A glutamine, set in a helix among isoleucine, phenylalanine and leucine side chains, marks the site considered here on the UPF0102 protein GNP35_08915 from Psychrosphaera. A minibinder of 71 residues addresses this lysine-rich surface with two helices. All structures and binding effects described below are predicted, and none is an experimental measurement.

The target sequence is: MCKEKSLSNQSKTNNQTAKQKVGSLKEQQAKDFLIDSGLYFVDQNFNCKLGEVDLIFTNYDKTTFIFVEVRYRKNSAFGGAAQSVTYQKQQKVKKAAIFYLQKRKLDPNIRFDVIAFENNQLNWIQSAFS

The starting binder sequence is: MSPRESFREIFGDAAERFLEELEAAGASLEEAREAWAFFRRLLRKVAGRPFSREQTLSLDVLEAELERRFQ

The predicted pose of the binder on its target:
Amino acid sequence: MCKEKSLSNQSKTNNQTAKQKVGSLKEQQAKDFLIDSGLYFVDQNFNCKLGEVDLIFTNYDKTTFIFVEVRYRKNSAFGGAAQSVTYQKQQKVKKAAIFYLQKRKLDPNIRFDVIAFENNQLNWIQSAFS
Amino acid sequence: MSPRESFREIFGDAAERFLEELEAAGASLEEAREAWAFFRRLLRKVAGRPFSREQTLSLDVLEAELERRFQ
């Protein structure tokens, strides 16, 4: 494919867009996996001033809200996507969860999970951090 | 950031943002108290364990600030 003059410019933008598309694809894969695992989808890509959450699910009777961080790395020798989410990222997810629930006046049990993609393997780490 | 950072340093911006939103909405003192109690319960659930004495004192300080700001 030629760098097509406008597509070449889009290639640099598309390099970031390609990462966004891979991230969106991985998020969709994680969403589908969690649905197939018996969780109930609530919302995705919630953003607030202080934080963000990739996926929000509940258990069957909605007594527990599960806030999910989706992580992926194309090539990881050690400490890849299965490693603990950084402390700073954990705080952003926690803050987003508080404001999501506060705005909706919901007071459920809360769980933080990670879906990690390593070497095309999906790992669901329940209660990954608190 | 290290895991040893104080609870107030980590969640203080969330508490301040919460208070700012209540002020912007014109909340009464009674409304602010109810919303704060709810916010505090959510903080407890996010922490996943009982608050330490230091954390409890920090939350009590923020509650006192709420009482003064909404009088």

The binder's first helix runs past target Tyr87, Lys95 and Phe99, while its second faces Ile98, the glutamine (Gln102) and the loop around Asp107. Each mutant is compared with the baseline, the best design up to that point. Mutations always refer to the binder.

After Phe18→Leu, the predicted affinity for the target is higher. Phe18 rests against target Gln102, whereas leucine only grazes it, and binder Ala35 gains a backbone hydrogen bond to that glutamine. The smaller side chain may let Gln102 settle against the second helix. This mutant becomes the baseline.

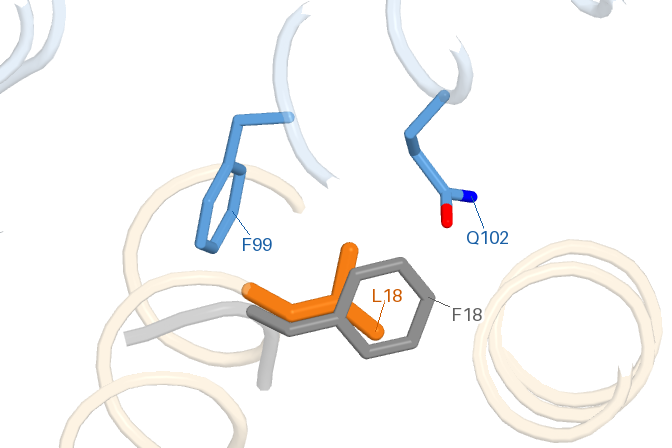
Phe18→Leu beside target Phe99 and Gln102, with the old side chain in gray, the new one in orange and target residues in blue. Here and below, any dashes link polar atoms that lie close in one sampled model; the description keeps to bonds found in a majority of the models.

Versus the baseline, Ala14→Leu/Arg17→Glu is probably an equally good binder. Leucine extends the contact of Ala14 with target Phe99 to Leu50, Lys95 and Ile98. Glutamate replaces a like-charge approach to target Lys49 with a salt bridge, although position 17 loses Leu50. These apparently favorable changes bring no net gain, for reasons the contacts do not reveal, and neither is kept.

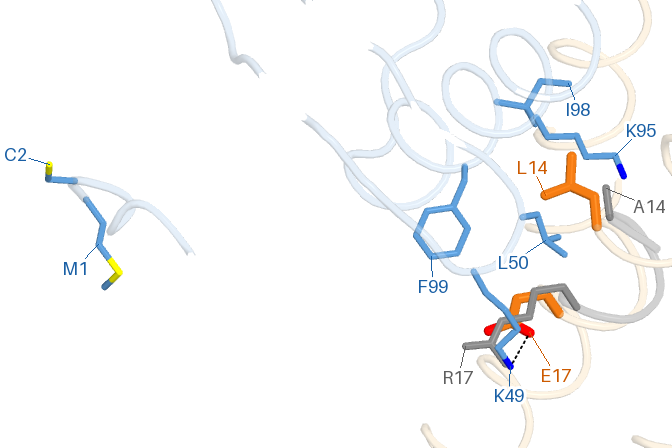
Ala14→Leu/Arg17→Glu with target Lys49, Leu50, Lys95, Ile98 and Phe99.

Leu42→Asp seems, in the model, to hurt binding severely. Leu42 lies against target Ile98, Leu101 and Gln102, and with aspartate no reliable bound arrangement emerges. Burying a short, charged side chain on this largely nonpolar patch is presumably costly.

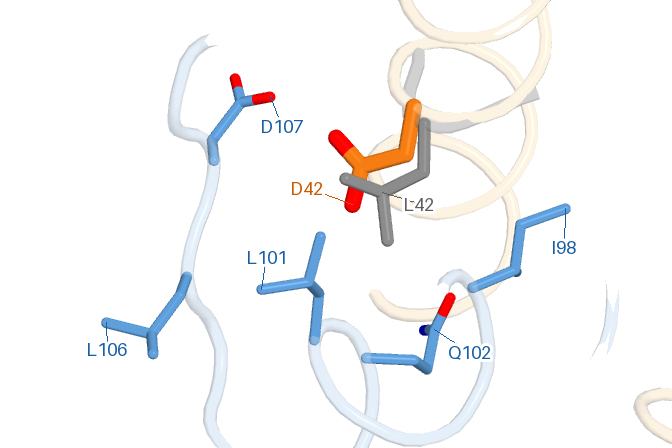
Leu42→Asp overlaid on the baseline pose, near target Ile98, Leu101 and Gln102.

Computed affinity after Met1→Asn stands level with that of the baseline. The methionine touches target Tyr87, while asparagine finds no lasting partner, suggesting that this terminal contact contributes little. Met1 stays.

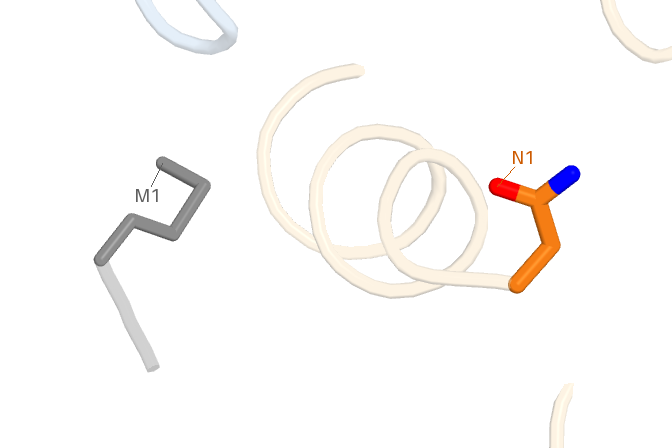
Met1→Asn with the baseline binder overlaid on the new pose and no target residue near enough to show.

Phe38→Gln seems to leave predicted affinity intact. The phenylalanine spreads over target Gln102, Lys105, Leu106 and Asp107. Glutamine stays against Gln102 and Lys105 and hydrogen-bonds to Gln102 and the Leu106 backbone, while binder Val46 reaches target Ile110. Polar bonds may compensate for the lost ring, but the mutation is not adopted.

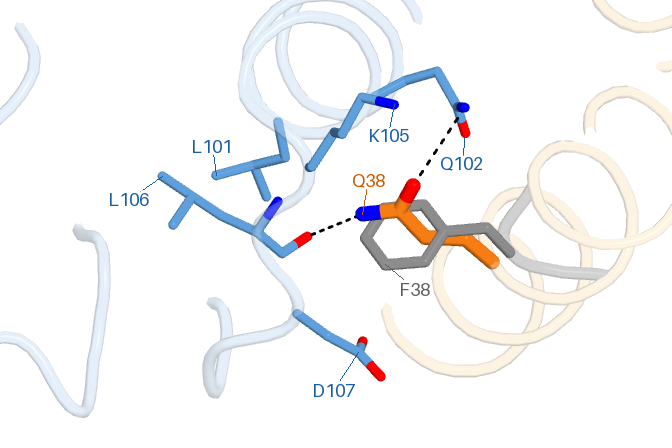
Phe38→Gln with target Gln102, Lys105, Leu106 and Asp107.

After Ala47→Leu, the modelled affinity is higher. Both residues merely brush target Ser130, so the contacts do not explain the gain; an effect on the binder's own helix or packing is possible. Leu47 joins Leu18 in the baseline.

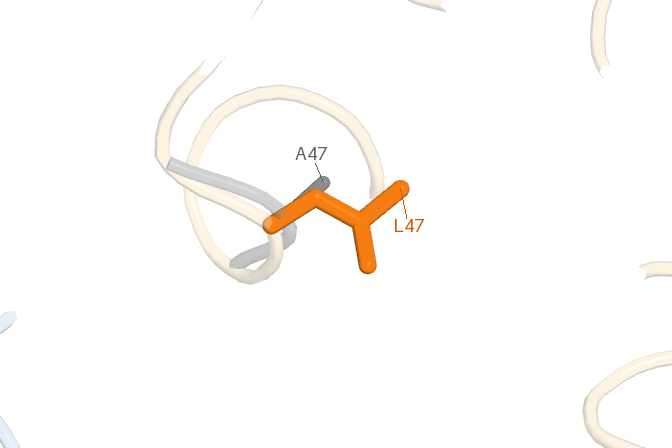
Ala47→Leu, with no target residue near enough to show.

Against this baseline, Arg17→Ser/Ala35→Asp is predicted to be much the weaker binder. Arg17 lies along target Lys49, Leu50 and Phe99, and the Ala35 backbone bonds to Gln102, but the mutant cannot be placed on the target with confidence. This pair alone cannot show which mutation is responsible.

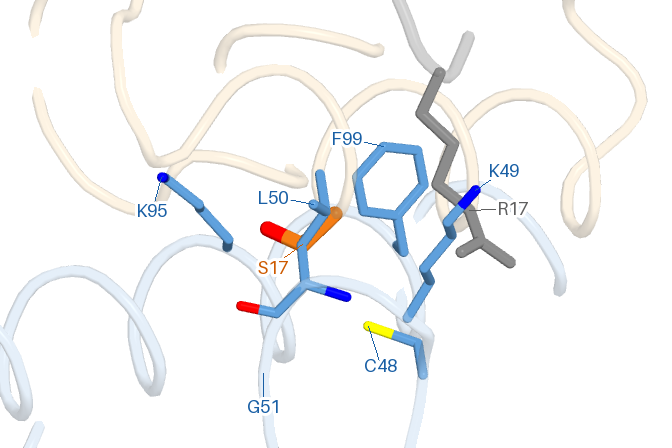
Arg17→Ser overlaid on the baseline pose, near target Lys49, Leu50 and Phe99.

Phe38→Ile seems not to matter for predicted binding. Isoleucine keeps target Gln102 and Lys105 but gives up Leu106 and Asp107. Binder Leu18 closes on Gln102 and Arg41 on Asp107, while the Ala35 hydrogen bond disappears. The aromatic ring again looks dispensable, and the baseline is unchanged.

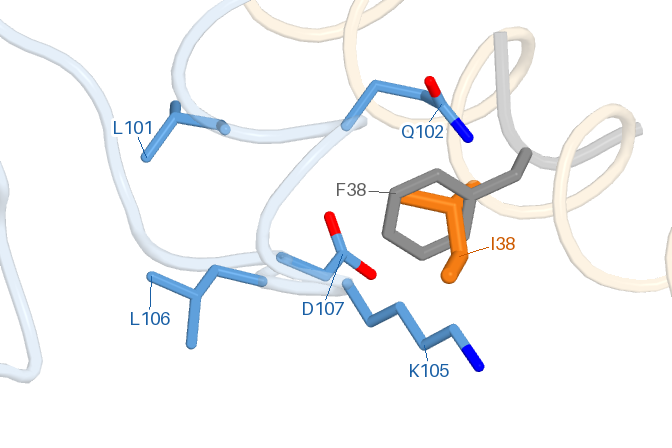
Phe38→Ile with target Gln102, Lys105, Leu106 and Asp107.

Expected affinity after Lys45→Trp stands far below that of the baseline. Lys45 forms a salt bridge with target Asp107, hydrogen-bonds to the backbone of Asp107 and Pro108, and leans on Pro108 and Ile110. Tryptophan yields no dependable complex, probably because a bulky, neutral ring cannot replace an ammonium group held by side-chain and backbone oxygens.

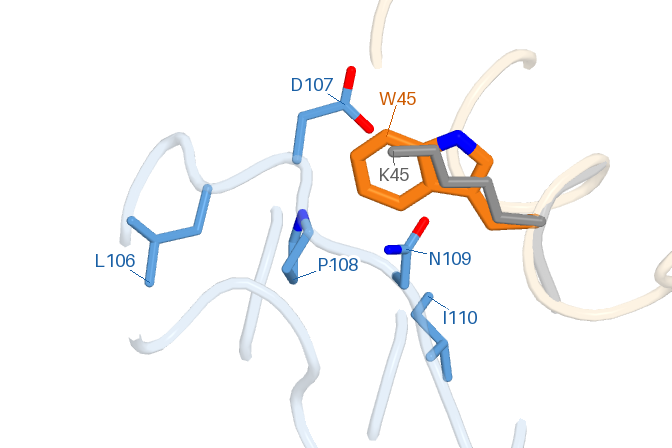
Lys45→Trp overlaid on the baseline pose, beside target Asp107, Pro108 and Ile110.

Ile10→Glu seems to leave computed affinity where it was. Isoleucine contacts target Tyr87 and Gln91; glutamate stays against Tyr87 and hydrogen-bonds to it, while binder Phe11 takes up Gln91. The backbone bond from position 10 to target Lys95 survives. The position evidently tolerates a charge, though Ile10 is retained.

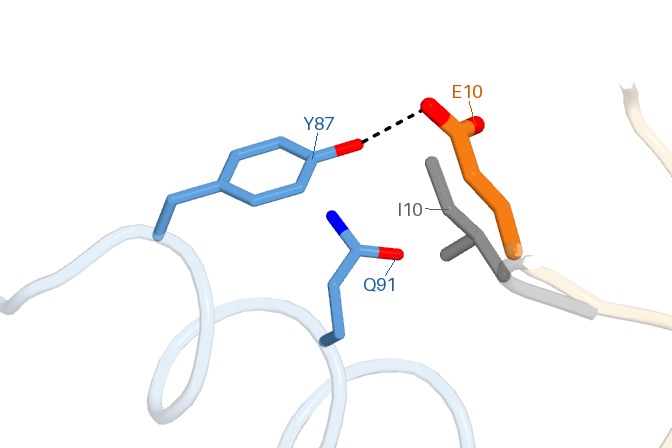
Ile10→Glu with target Tyr87 and Gln91.

After Leu42→Arg, the predicted affinity is far lower. Arginine keeps target Leu101 and bonds to the Leu106 backbone, but abandons Ile98 and Gln102. Binder Phe38 loses Asp107, and new contacts from binder Phe11 to Ile98 and from the Phe39 backbone to Gln102 do not compensate. The patch appears to suit a positive charge no better than a negative one.

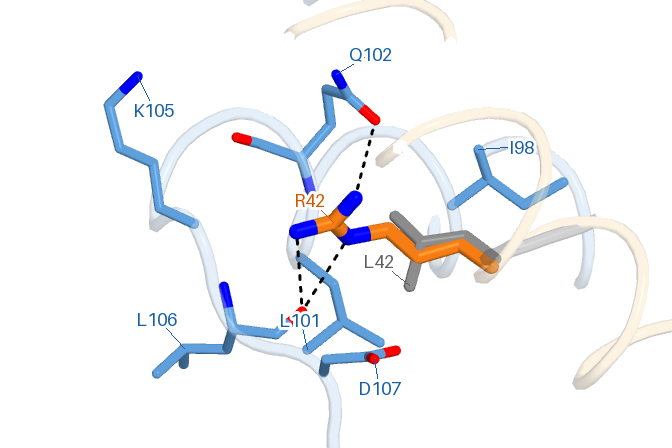
Leu42→Arg with target Ile98, Leu101, Gln102 and Leu106.

Versus the baseline, Phe11→Val is probably the weaker binder. Phe11 here rests on target Lys95, whereas valine makes no persistent contact. Binder Ser6, Ile10 and Asp13 pick up contacts with target Gln91, Lys94 and Lys95, respectively, but Ile10 loses its backbone bond to Lys95. The large ring may help seat the first helix, and it stays.

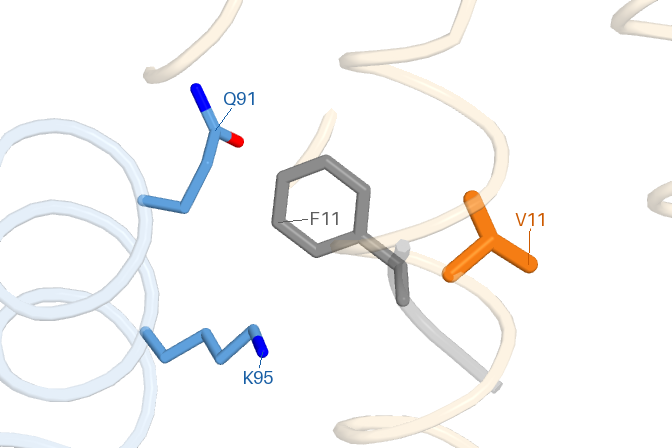
Phe11→Val with target Gln91 and Lys95.

Glu5→Leu seems to make no difference to modelled binding. Glutamate only skims target Tyr87 and leucine has no regular partner, as befits a peripheral position. The mutation is not carried forward.

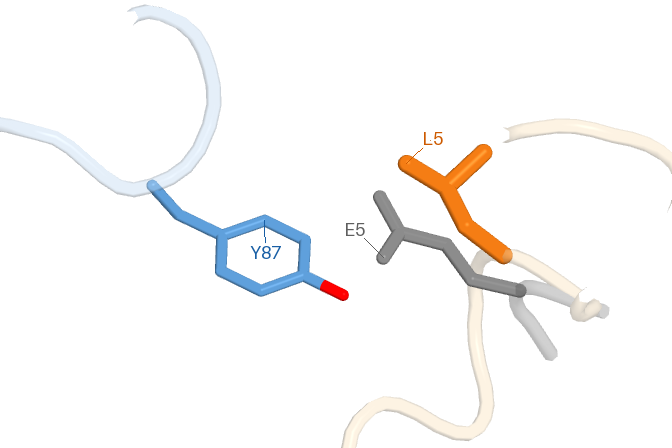
Glu5→Leu near target Tyr87.

Predicted affinity after Glu5→Lys/Leu42→Phe stands far below that of the baseline. Lys5 remains at the fringe of target Tyr87. Phe42 keeps Ile98 and Leu101 and reaches Ala97 and Ile110, but leaves Gln102, which also loses its bond to binder Ala35. The first helix rearranges too: Asp13 leaves target Leu50, Ala14 trades Phe99 for Lys95, and Leu18 meets Phe99. An oversized ring at position 42 is the likelier cause, although the mutations are not tested separately.

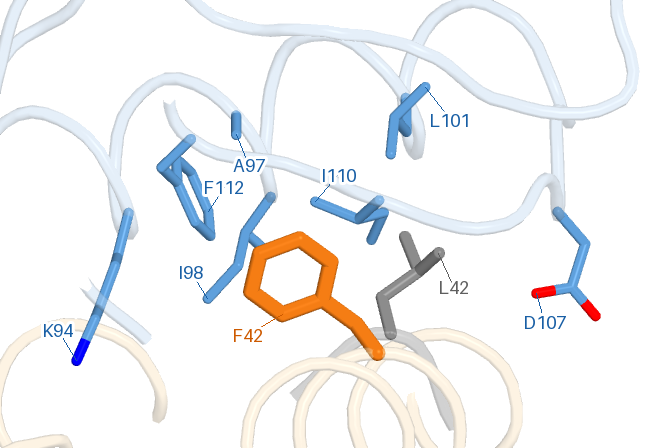
Leu42→Phe with target Ala97, Ile98, Leu101 and Ile110.

Arg17→Asn/Phe38→Leu seems to enhance predicted affinity. Asparagine retains target Leu50 while withdrawing from Lys49 and Phe99, and leucine keeps Gln102, Lys105 and Asp107 but not Leu106. Binder Leu18 and the Phe39 backbone engage Gln102, Arg41 settles against Asp107, and Ala14 leaves Phe99. A closer fit around Gln102 may contribute, but neither mutation can be credited alone. Both enter the baseline.

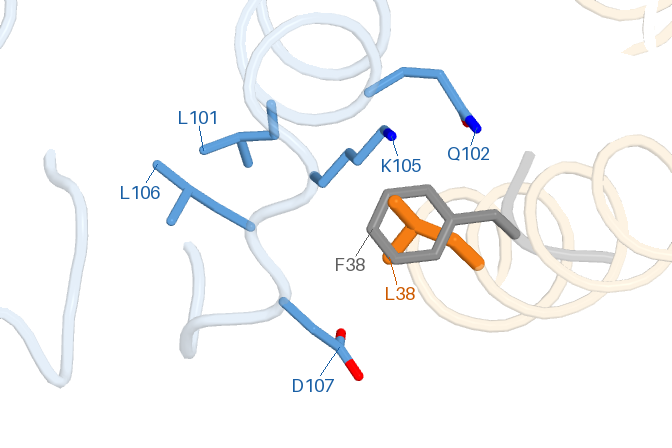
Phe38→Leu with target Gln102, Lys105, Leu106 and Asp107.

After Ala35→Ser, the computed affinity is far lower. The alanine backbone bonds to target Gln102, and with serine no trustworthy binding mode is found. Serine has the same backbone, so the cause may be a polar group in a tight space or a less stable helix. Either could also account for the earlier loss with Arg17→Ser/Ala35→Asp.

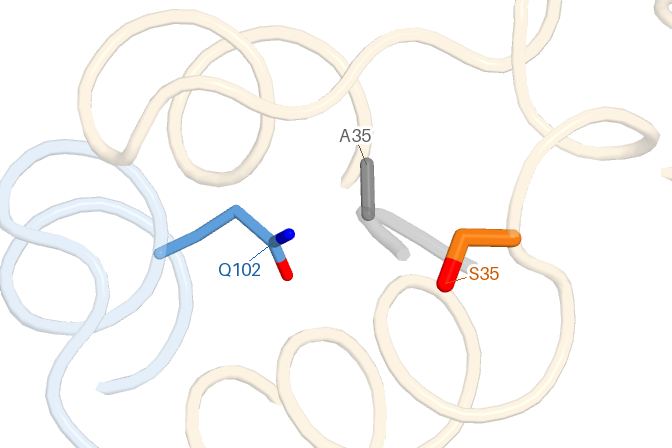
Ala35→Ser overlaid on the baseline pose, beside target Gln102.

Versus the baseline, Leu42→Gln is likely to be the weaker binder. Glutamine preserves the contacts of leucine with target Leu101 and Gln102 and adds hydrogen bonds to Gln102 and the Leu106 backbone. However, binder Leu38 and Phe39 lose their hold on Gln102. The loss is milder than with charged residues, yet the position still appears to prefer a nonpolar side chain of leucine's size.

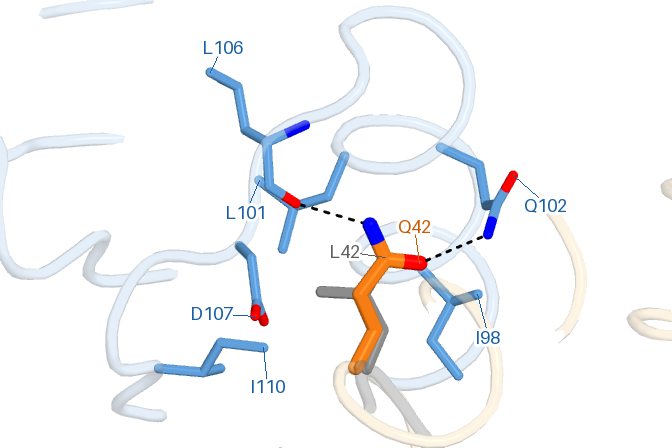
Leu42→Gln with target Leu101, Gln102 and Leu106.

Met1→Pro seems not to affect predicted binding. Like asparagine, proline gives up the contact with target Tyr87 at no evident cost, and the baseline stands.

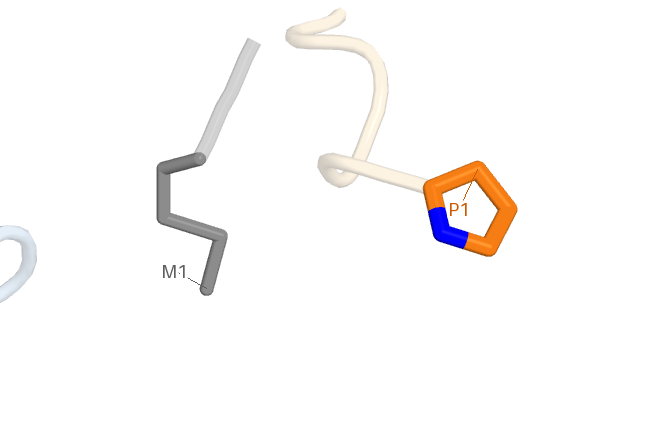
Met1→Pro with the baseline binder overlaid on the new pose and no target residue near enough to show.

The best design overall carries Arg17→Asn/Phe18→Leu/Phe38→Leu/Ala47→Leu. Its interface is modelled with confidence, and it is predicted to bind far better than the starting design.

Its sequence is: MSPRESFREIFGDAAENLLEELEAAGASLEEAREAWALFRRLLRKVLGRPFSREQTLSLDVLEAELERRFQ

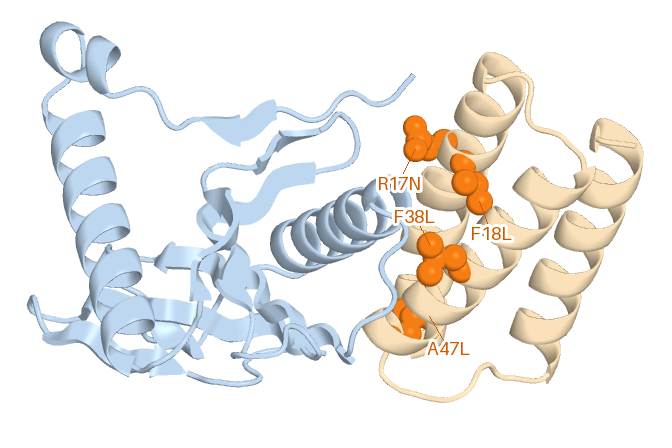
The whole final complex, with the target in pale blue, the binder in pale orange and the side chains that differ from the start as orange spheres.

The predictions favor a binder whose second helix fits closely around target Gln102 and the Asp107 loop. Position 42 calls for leucine against target Leu101 and Gln102, and position 45 for a lysine that engages both the charge and the backbone of Asp107, with binder Arg41 also pairing with that aspartate. Alanine is favored at position 35, whose backbone, like that of Phe39, bonds to Gln102. Binder Phe39 and Val46 cover target Ile98, although neither is varied here. Leucine is preferred to phenylalanine at position 18 and, for unclear reasons, to alanine at position 47. Position 38 accepts several side chains, with leucine there and asparagine at 17 favored as a pair.

On the first helix, the predictions support keeping the large ring of Phe11, even though it makes no steady target contact in the final model, while positions 1, 5 and 10 tolerate the single mutations tried. They argue against charged, polar or probably aromatic residues at position 42, polar residues at 35 and tryptophan at 45. An added hydrogen bond or salt bridge does not by itself raise predicted affinity for this target.